# Notebook: a nanobody against Nob1

The target is the endoribonuclease Nob1 from Thermoprotei, possibly a single domain of it.

Target, numbered sequentially along the chain: MCESKVPVLDTAALITKIILQIPTKQYTVAEVLDEVRDEESRKALRIALETGKLSIVKPSEESLKKVREVARKIGELANLSKTDLAVAALALDFKNRGLEPVIYTDDYSLQNLAKSLGITFHPIRTRGIARKRKYMVYCPACGYVASSENEKICPRCGHRLSRKPIS

Starting nanobody, numbered the same way: EVQLVESGGGLVQPGGSLRLSCAASGSVSNIIYMAWYRQAPGKGRELVAGIFSGGDILYADSVKGRFTISRDNAKNTLYLQMNSLRPEDTAVYYCAFYFVVYGPGGKYSYWGQGTLVTVSS

Structures and outcomes here are both computed; no experiment stands behind either.

## CDR1, CDR2 and the base of CDR3 against the target's helices

Trial 1 is Y33H, made on the starting design, which is the first baseline. Y33 is in CDR1, and its ring rests against R46 on a target helix. The Y33H variant's predicted grip on the target is much looser than before, and the baseline stays. The model doesn't settle on a placement for H33, so its contacts are unknown. A likely reason is that histidine is smaller and more polar, giving the long R46 side chain less to lie against.

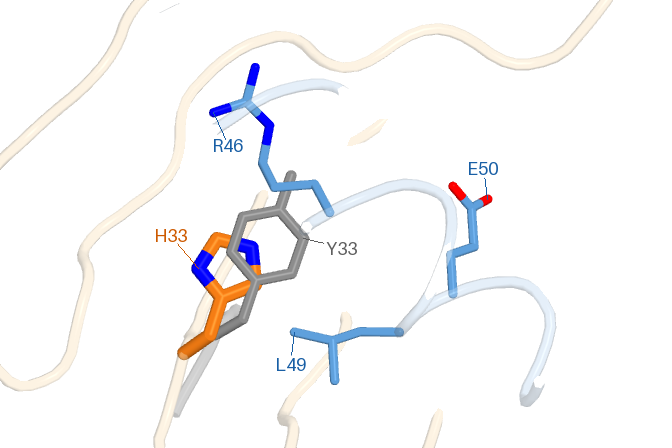
Close-up of Y33H, with the old side chain in gray, the new one in orange and target residues R46, L49 and E50 in blue. In every panel, a dashed line is a polar contact in that particular model; the text follows the consensus of the predictions, so the two can differ.

Trial 2 combines two CDR3 mutations, Y98F/V101M. Y98 sits against L49 and E50 at the end of a target helix. V101 pairs backbone to backbone with I56 and K58 on a target strand, and its side chain covers V57. Assuming the binder acquires Y98F/V101M, the complex with the target is predicted to be less stable, so the baseline is unchanged. Neither new side chain is placed reliably. The longer methionine may fit the strand less well than valine, but the trial cannot say which mutation costs more.

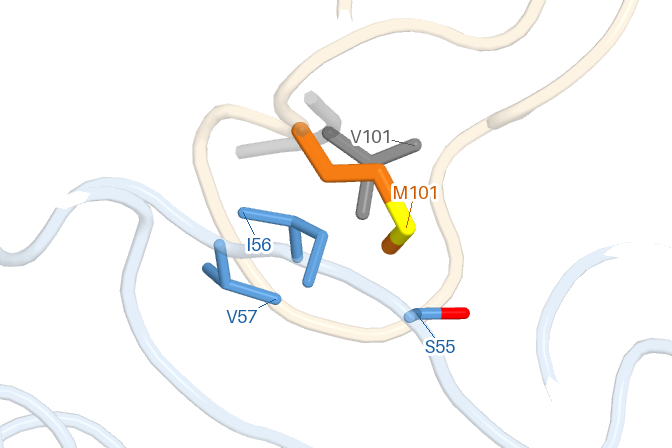
Close-up of V101M, with target residues S55, I56 and V57.

Trial 3 pairs F52G in CDR2 with Y98F in CDR3. F52 lies on R42 and L45 of a target helix, while Y98 keeps its place on L49 and E50. Tried F52G/Y98F; binding to the target drops sharply, per model, and the baseline stays. No dependable contacts can be read for G52 or F98. Glycine has no side chain to cover R42 and L45, which probably hurts, though the share owed to Y98F is unknown.

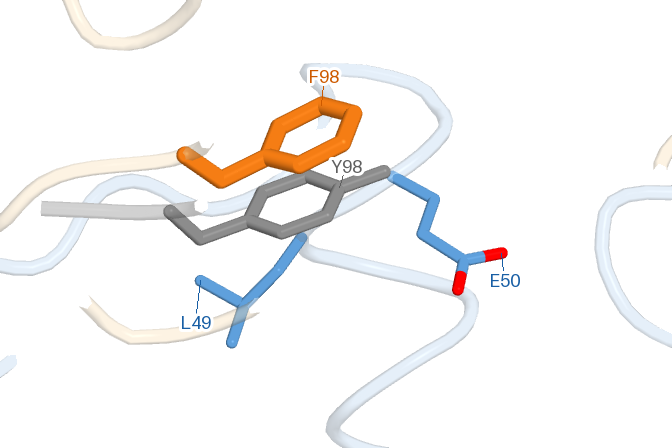
Close-up of Y98F, with target residues L49 and E50.

Trial 4 is I32E in CDR1. I32 fills a greasy patch formed by L33 and L49 on the target's helices and I56 on its strand. The I32E variant's predicted grip on the target is much looser than before; the baseline keeps I32. The position of E32 is left uncertain by the model. The inference is simple: a negative charge is poorly suited to a patch made of leucine and isoleucine.

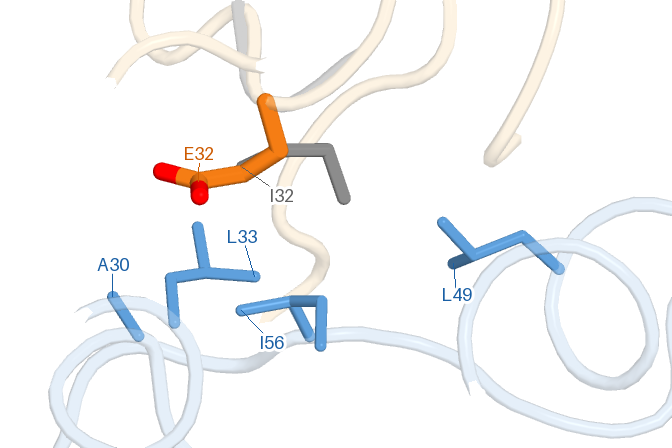
Close-up of I32E laid onto the earlier design's pose, with target residues A30, L33, L49 and I56.

Trial 5 returns to the same CDR1 position with I32V, a mutation that shortens the side chain but keeps it nonpolar. The residue being replaced still touches L33, L49 and I56. Assuming the binder acquires I32V, the complex with the target is predicted to be more stable, and this variant becomes the baseline. V32 keeps L33 and I56 but loses L49. The contact list alone therefore doesn't explain the gain; a slightly smaller side chain may simply be less crowded here.

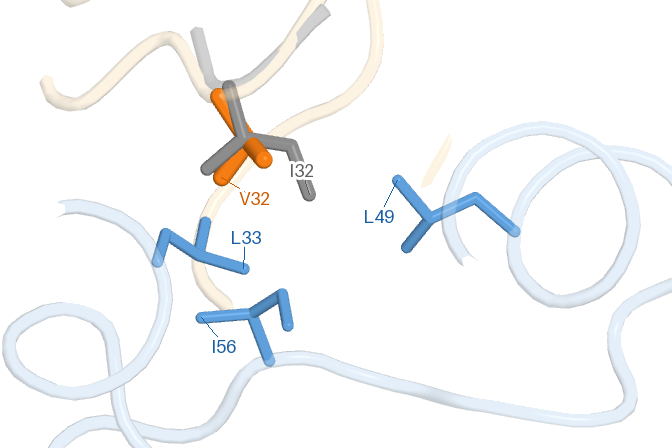
Close-up of I32V, with target residues L33, L49 and I56.

## The CDR3 tip, the strand and the helix beside it

Trial 6 is P104D, near the tip of CDR3. In the baseline, P104 nestles among Y27 on a target strand and F94 and R97 on a helix. Tried P104D; binding to the target drops sharply, per model, and P104 remains in the baseline. D104 has no trustworthy placement. Although R97 is positively charged, aspartate gives up a nonpolar surface beside two aromatic rings, and that probably outweighs any attraction.

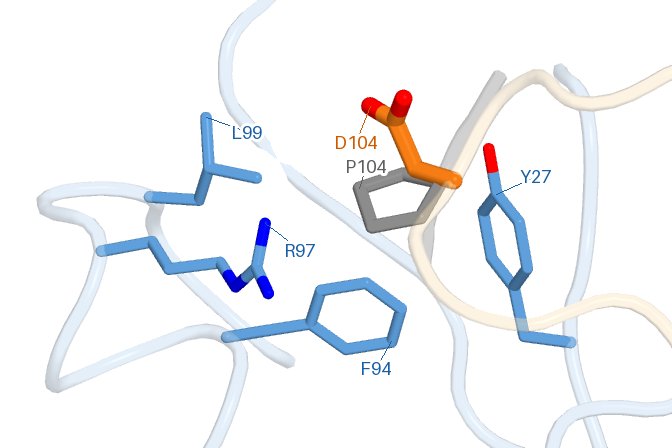
Close-up of P104D, with target residues Y27, F94, R97 and L99.

Trial 7 is F52L in CDR2. The phenylalanine covers R42 and L45 on the target helix, and leucine would keep the site nonpolar without the ring. The F52L variant's predicted grip on the target is much looser than before, so the baseline holds. What L52 touches can't be stated with confidence. Losing the broad aromatic face next to an arginine is the likely cost.

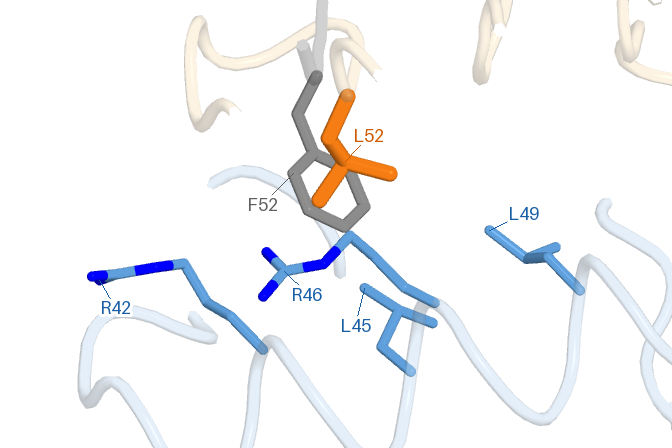
Close-up of F52L, with target residues R42, L45, R46 and L49.

Trial 8 joins V32Y in CDR1 to P104L in CDR3. V32 touches L33 and I56; P104 touches Y27, F94 and R97. Assuming the binder acquires V32Y/P104L, the complex with the target is predicted to be far less stable, and the baseline is kept. Neither replacement settles into a reliable position. Both are bulkier than the residues they replace, so crowding is a reasonable suspicion, but the two effects cannot be separated.

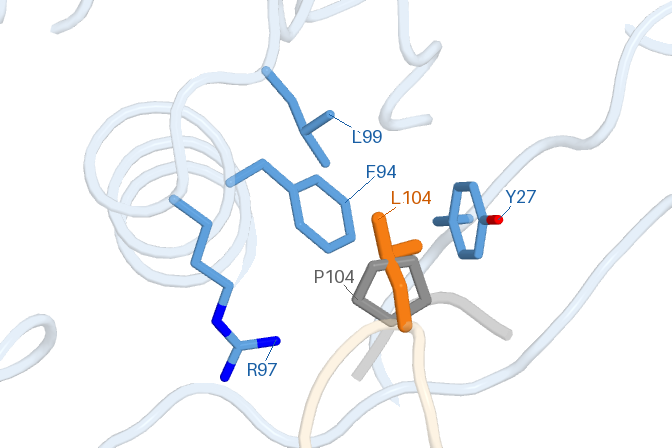
Close-up of P104L, with target residues Y27, F94, R97 and L99.

Trial 9 combines two CDR3 mutations, Y98F/V100T. Y98 lies on L49 and E50, and V100 sits along the target strand on I56, V57 and K58. Tried Y98F/V100T; binding to the target drops sharply, per model, leaving the baseline as it is. The new contacts are unresolved. Threonine is close to valine in size but more polar, which may suit the largely nonpolar I56 and V57 less well. Y98F may also contribute.

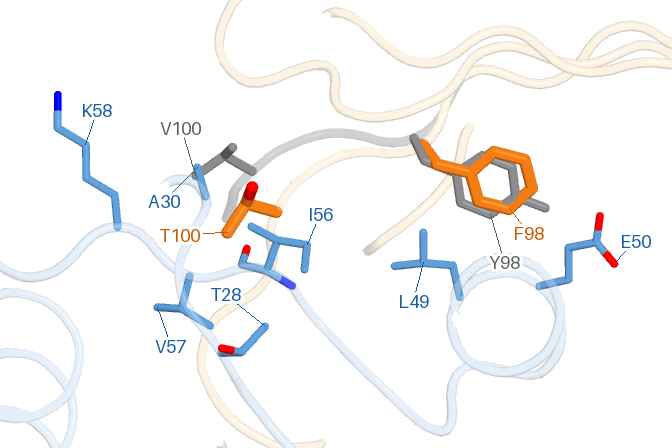
Close-up of V100T and Y98F laid onto the earlier design's pose, with target residues T28, A30, L49, E50, I56, V57 and K58.

Trial 10 is Y108F, late in CDR3. The Y108 side chain hydrogen-bonds to the backbone of G52, in a target loop, and also rests on that glycine. The Y108F variant's predicted grip on the target is much looser than before, and Y108 stays in the baseline. F108 isn't placed with any certainty. Since this mutation removes only the hydroxyl group, losing the hydrogen bond to G52 is the likely reason.

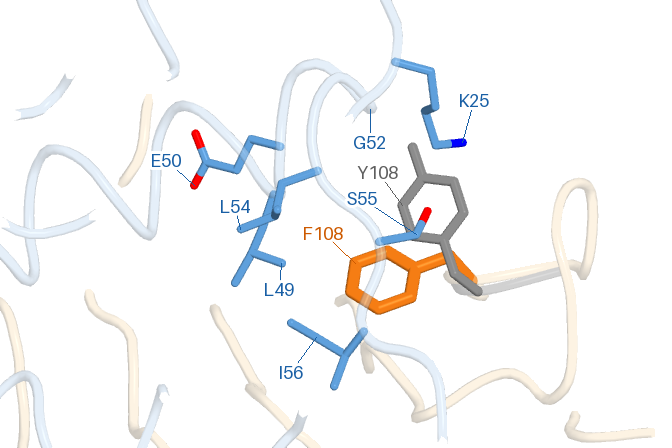
Close-up of Y108F, with target residues K25, L49, E50, G52, L54, S55 and I56.

Trial 11 sets F52G in CDR2 alongside F99N in CDR3. F52 covers R42 and L45, whereas F99 only grazes I56. Assuming the binder acquires F52G/F99N, the complex with the target is predicted to be far less stable; the baseline does not move. Contacts for G52 and N99 remain unclear. Removing the whole side chain at 52 probably matters, given what F52 covers, but a cost from F99N can't be ruled out.

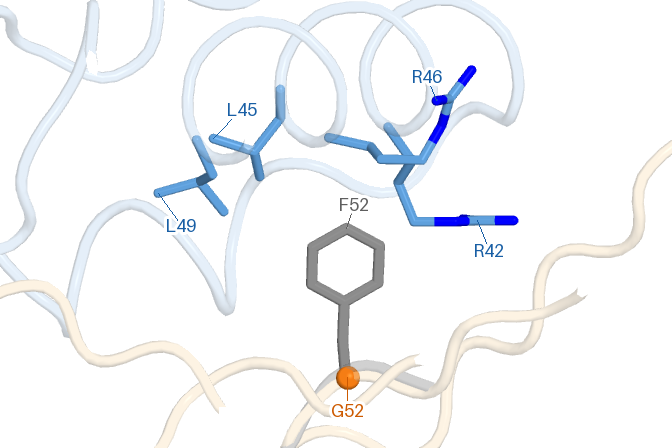
Close-up of F52G laid onto the earlier design's pose, with target residues R42, L45, R46 and L49.

## CDR2 over the basic helix, and CDR3 revisited

Trial 12 is L58D in CDR2. L58 lies across R42, K43 and R46, three positively charged target residues, while nearby D56 already forms a salt bridge with R42. Tried L58D; binding to the target rises sharply, per model, and the variant becomes the baseline. D58 now makes the salt bridge with R42, and D56 loses its own. The count of salt bridges to R42 therefore doesn't grow, but a negative side chain plausibly suits this basic surface better than a greasy one.

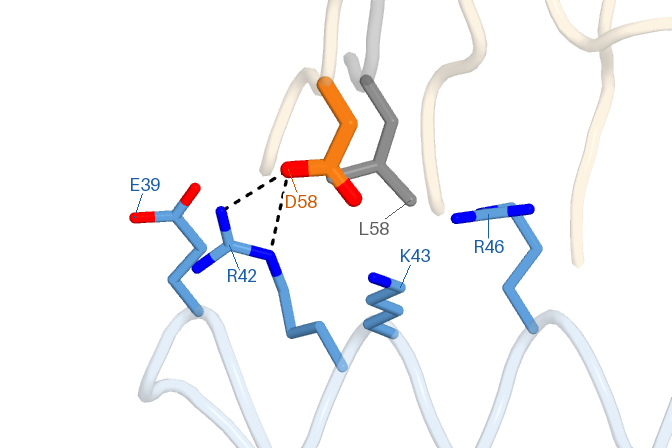
Close-up of L58D, with target residues E39, R42, K43 and R46.

Trial 13 is V32L in CDR1, where the baseline's valine touches L33 and I56. The V32L variant's predicted grip on the target is looser than before, so V32 is retained. L32 reaches the same two residues, but elsewhere Y98 loses its contact with E50. The extra bulk of leucine may disturb the fit around this small patch.

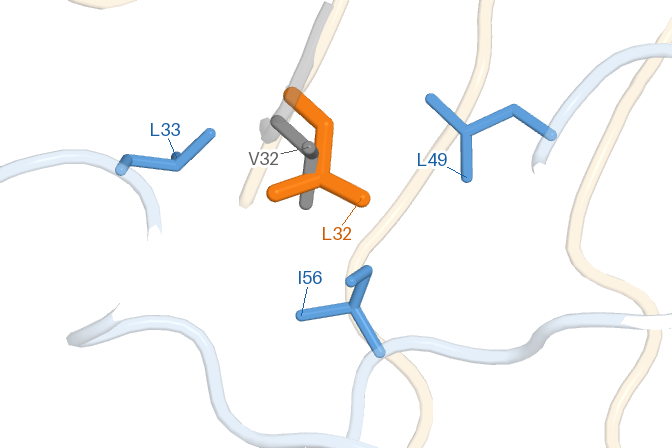
Close-up of V32L, with target residues L33, L49 and I56.

Trial 14 brings together F52W in CDR2 and G105D in CDR3. F52 covers R42 and L45; G105 has no steady contact with the target. Assuming the binder acquires F52W/G105D, the complex with the target is predicted to be more stable, and both mutations enter the baseline. W52 keeps R42 and L45 and adds L33, R46 and L49, while D105 still has no steady contact. Tryptophan's larger aromatic surface fits the gain, though the pair was never split, so a part played by G105D stays possible.

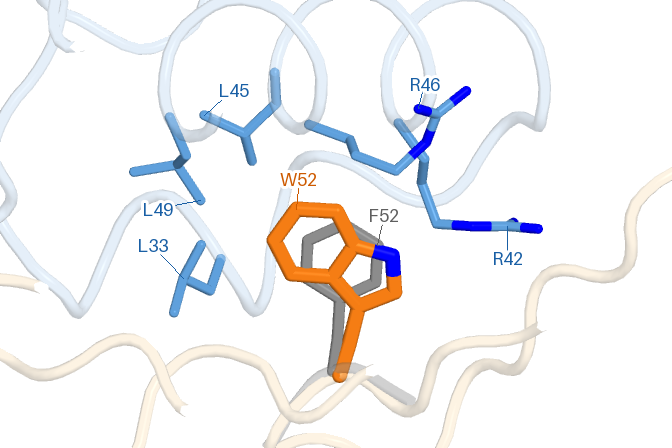
Close-up of F52W, with target residues L33, R42, L45, R46 and L49.

Trial 15 is F99W in CDR3, at the residue that only brushes I56. Tried F99W; binding to the target drops, per model, and F99 stays in the baseline. W99 makes the same faint contact with I56, and P104 gains a contact with L99 of the target. Nothing in these contacts explains the loss.

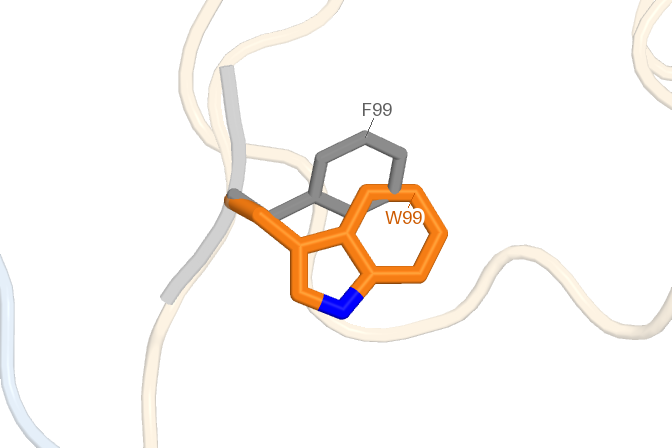
Close-up of F99W, where no target residue is close enough to be drawn.

Trial 16 combines V101T/Y108Q in CDR3. V101 pairs through its backbone with I56 and K58 and covers V57; Y108 hydrogen-bonds to the backbone of G52 and rests on it. The V101T/Y108Q variant's predicted grip on the target is about as tight as before, and the baseline is not replaced. T101 keeps the backbone pairing and swaps its V57 contact for a side-chain hydrogen bond to the backbone of I56. Q108 leaves G52, but hydrogen-bonds to S55 and to the backbone of I56. New polar contacts probably offset the lost ones.

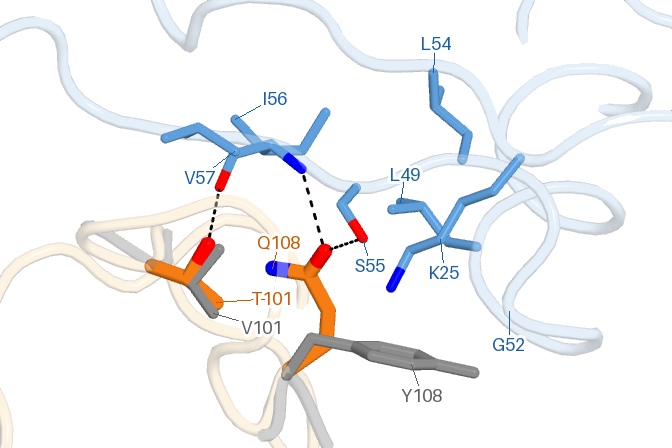
Close-up of Y108Q and V101T, with target residues K25, L49, G52, L54, S55, I56 and V57.

Trial 17 is D58Y in CDR2, replacing the aspartate that forms the salt bridge with R42. Assuming the binder acquires D58Y, the complex with the target is predicted to be less stable, so D58 stays. Y58 lies against R46 instead, and the salt bridge is gone. Contact with one arginine probably doesn't make up for the lost charge pairing with another.

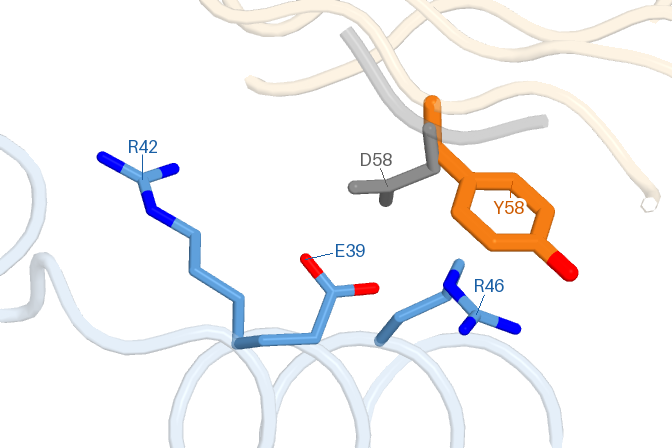
Close-up of D58Y, with target residues E39, R42 and R46.

## The final complex

The overall best is the baseline left by trial 14. It carries I32V, F52W, L58D and G105D, and its predicted binding is far better than that of the starting design.

Final nanobody: EVQLVESGGGLVQPGGSLRLSCAASGSVSNIVYMAWYRQAPGKGRELVAGIWSGGDIDYADSVKGRFTISRDNAKNTLYLQMNSLRPEDTAVYYCAFYFVVYGPDGKYSYWGQGTLVTVSS

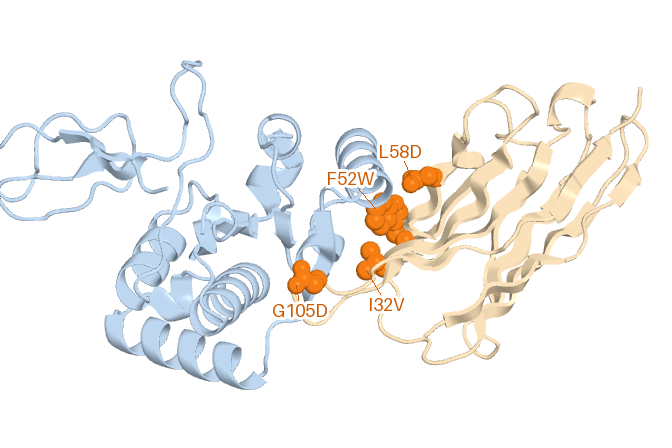
The whole final complex, with the target in pale blue, the binder in pale orange and the side chains that differ from the start as orange spheres.

## What this target wants from a binder

The predictions favor a binder that matches three kinds of surface on Nob1. Where L33 and I56 form a greasy patch, binder position 32 needs a compact, nonpolar side chain. Valine does better than isoleucine or leucine, and glutamate does far worse. Tyrosine also fails there, but only alongside P104L.

Along the helix bearing R42, L45 and R46, the predictions favor a broad aromatic side chain at 52 and a negative charge at 58. Leucine at 52 is costly, and both trials with glycine there do badly, each with a second mutation. Tryptophan looks best, with the reservation that it arrived with G105D. At 58, aspartate is preferred to both leucine and tyrosine. Y33, resting on R46, should not become histidine.

Along the target's strand and its neighboring loop, CDR3 wants a close fit and well-placed hydrogen bonds. Position 108 needs a side chain that can hydrogen-bond: phenylalanine is costly, while glutamine is tolerated together with V101T. At 101, the backbone pairing with I56 and K58 is the feature to preserve. P104 is best left alone beside Y27, F94 and R97, since aspartate is costly and leucine fails in the one pair that includes it. Y98 and V100 are also safer unchanged, although their mutations were only tried in combinations. F99 should stay too, even though its contacts do not show why.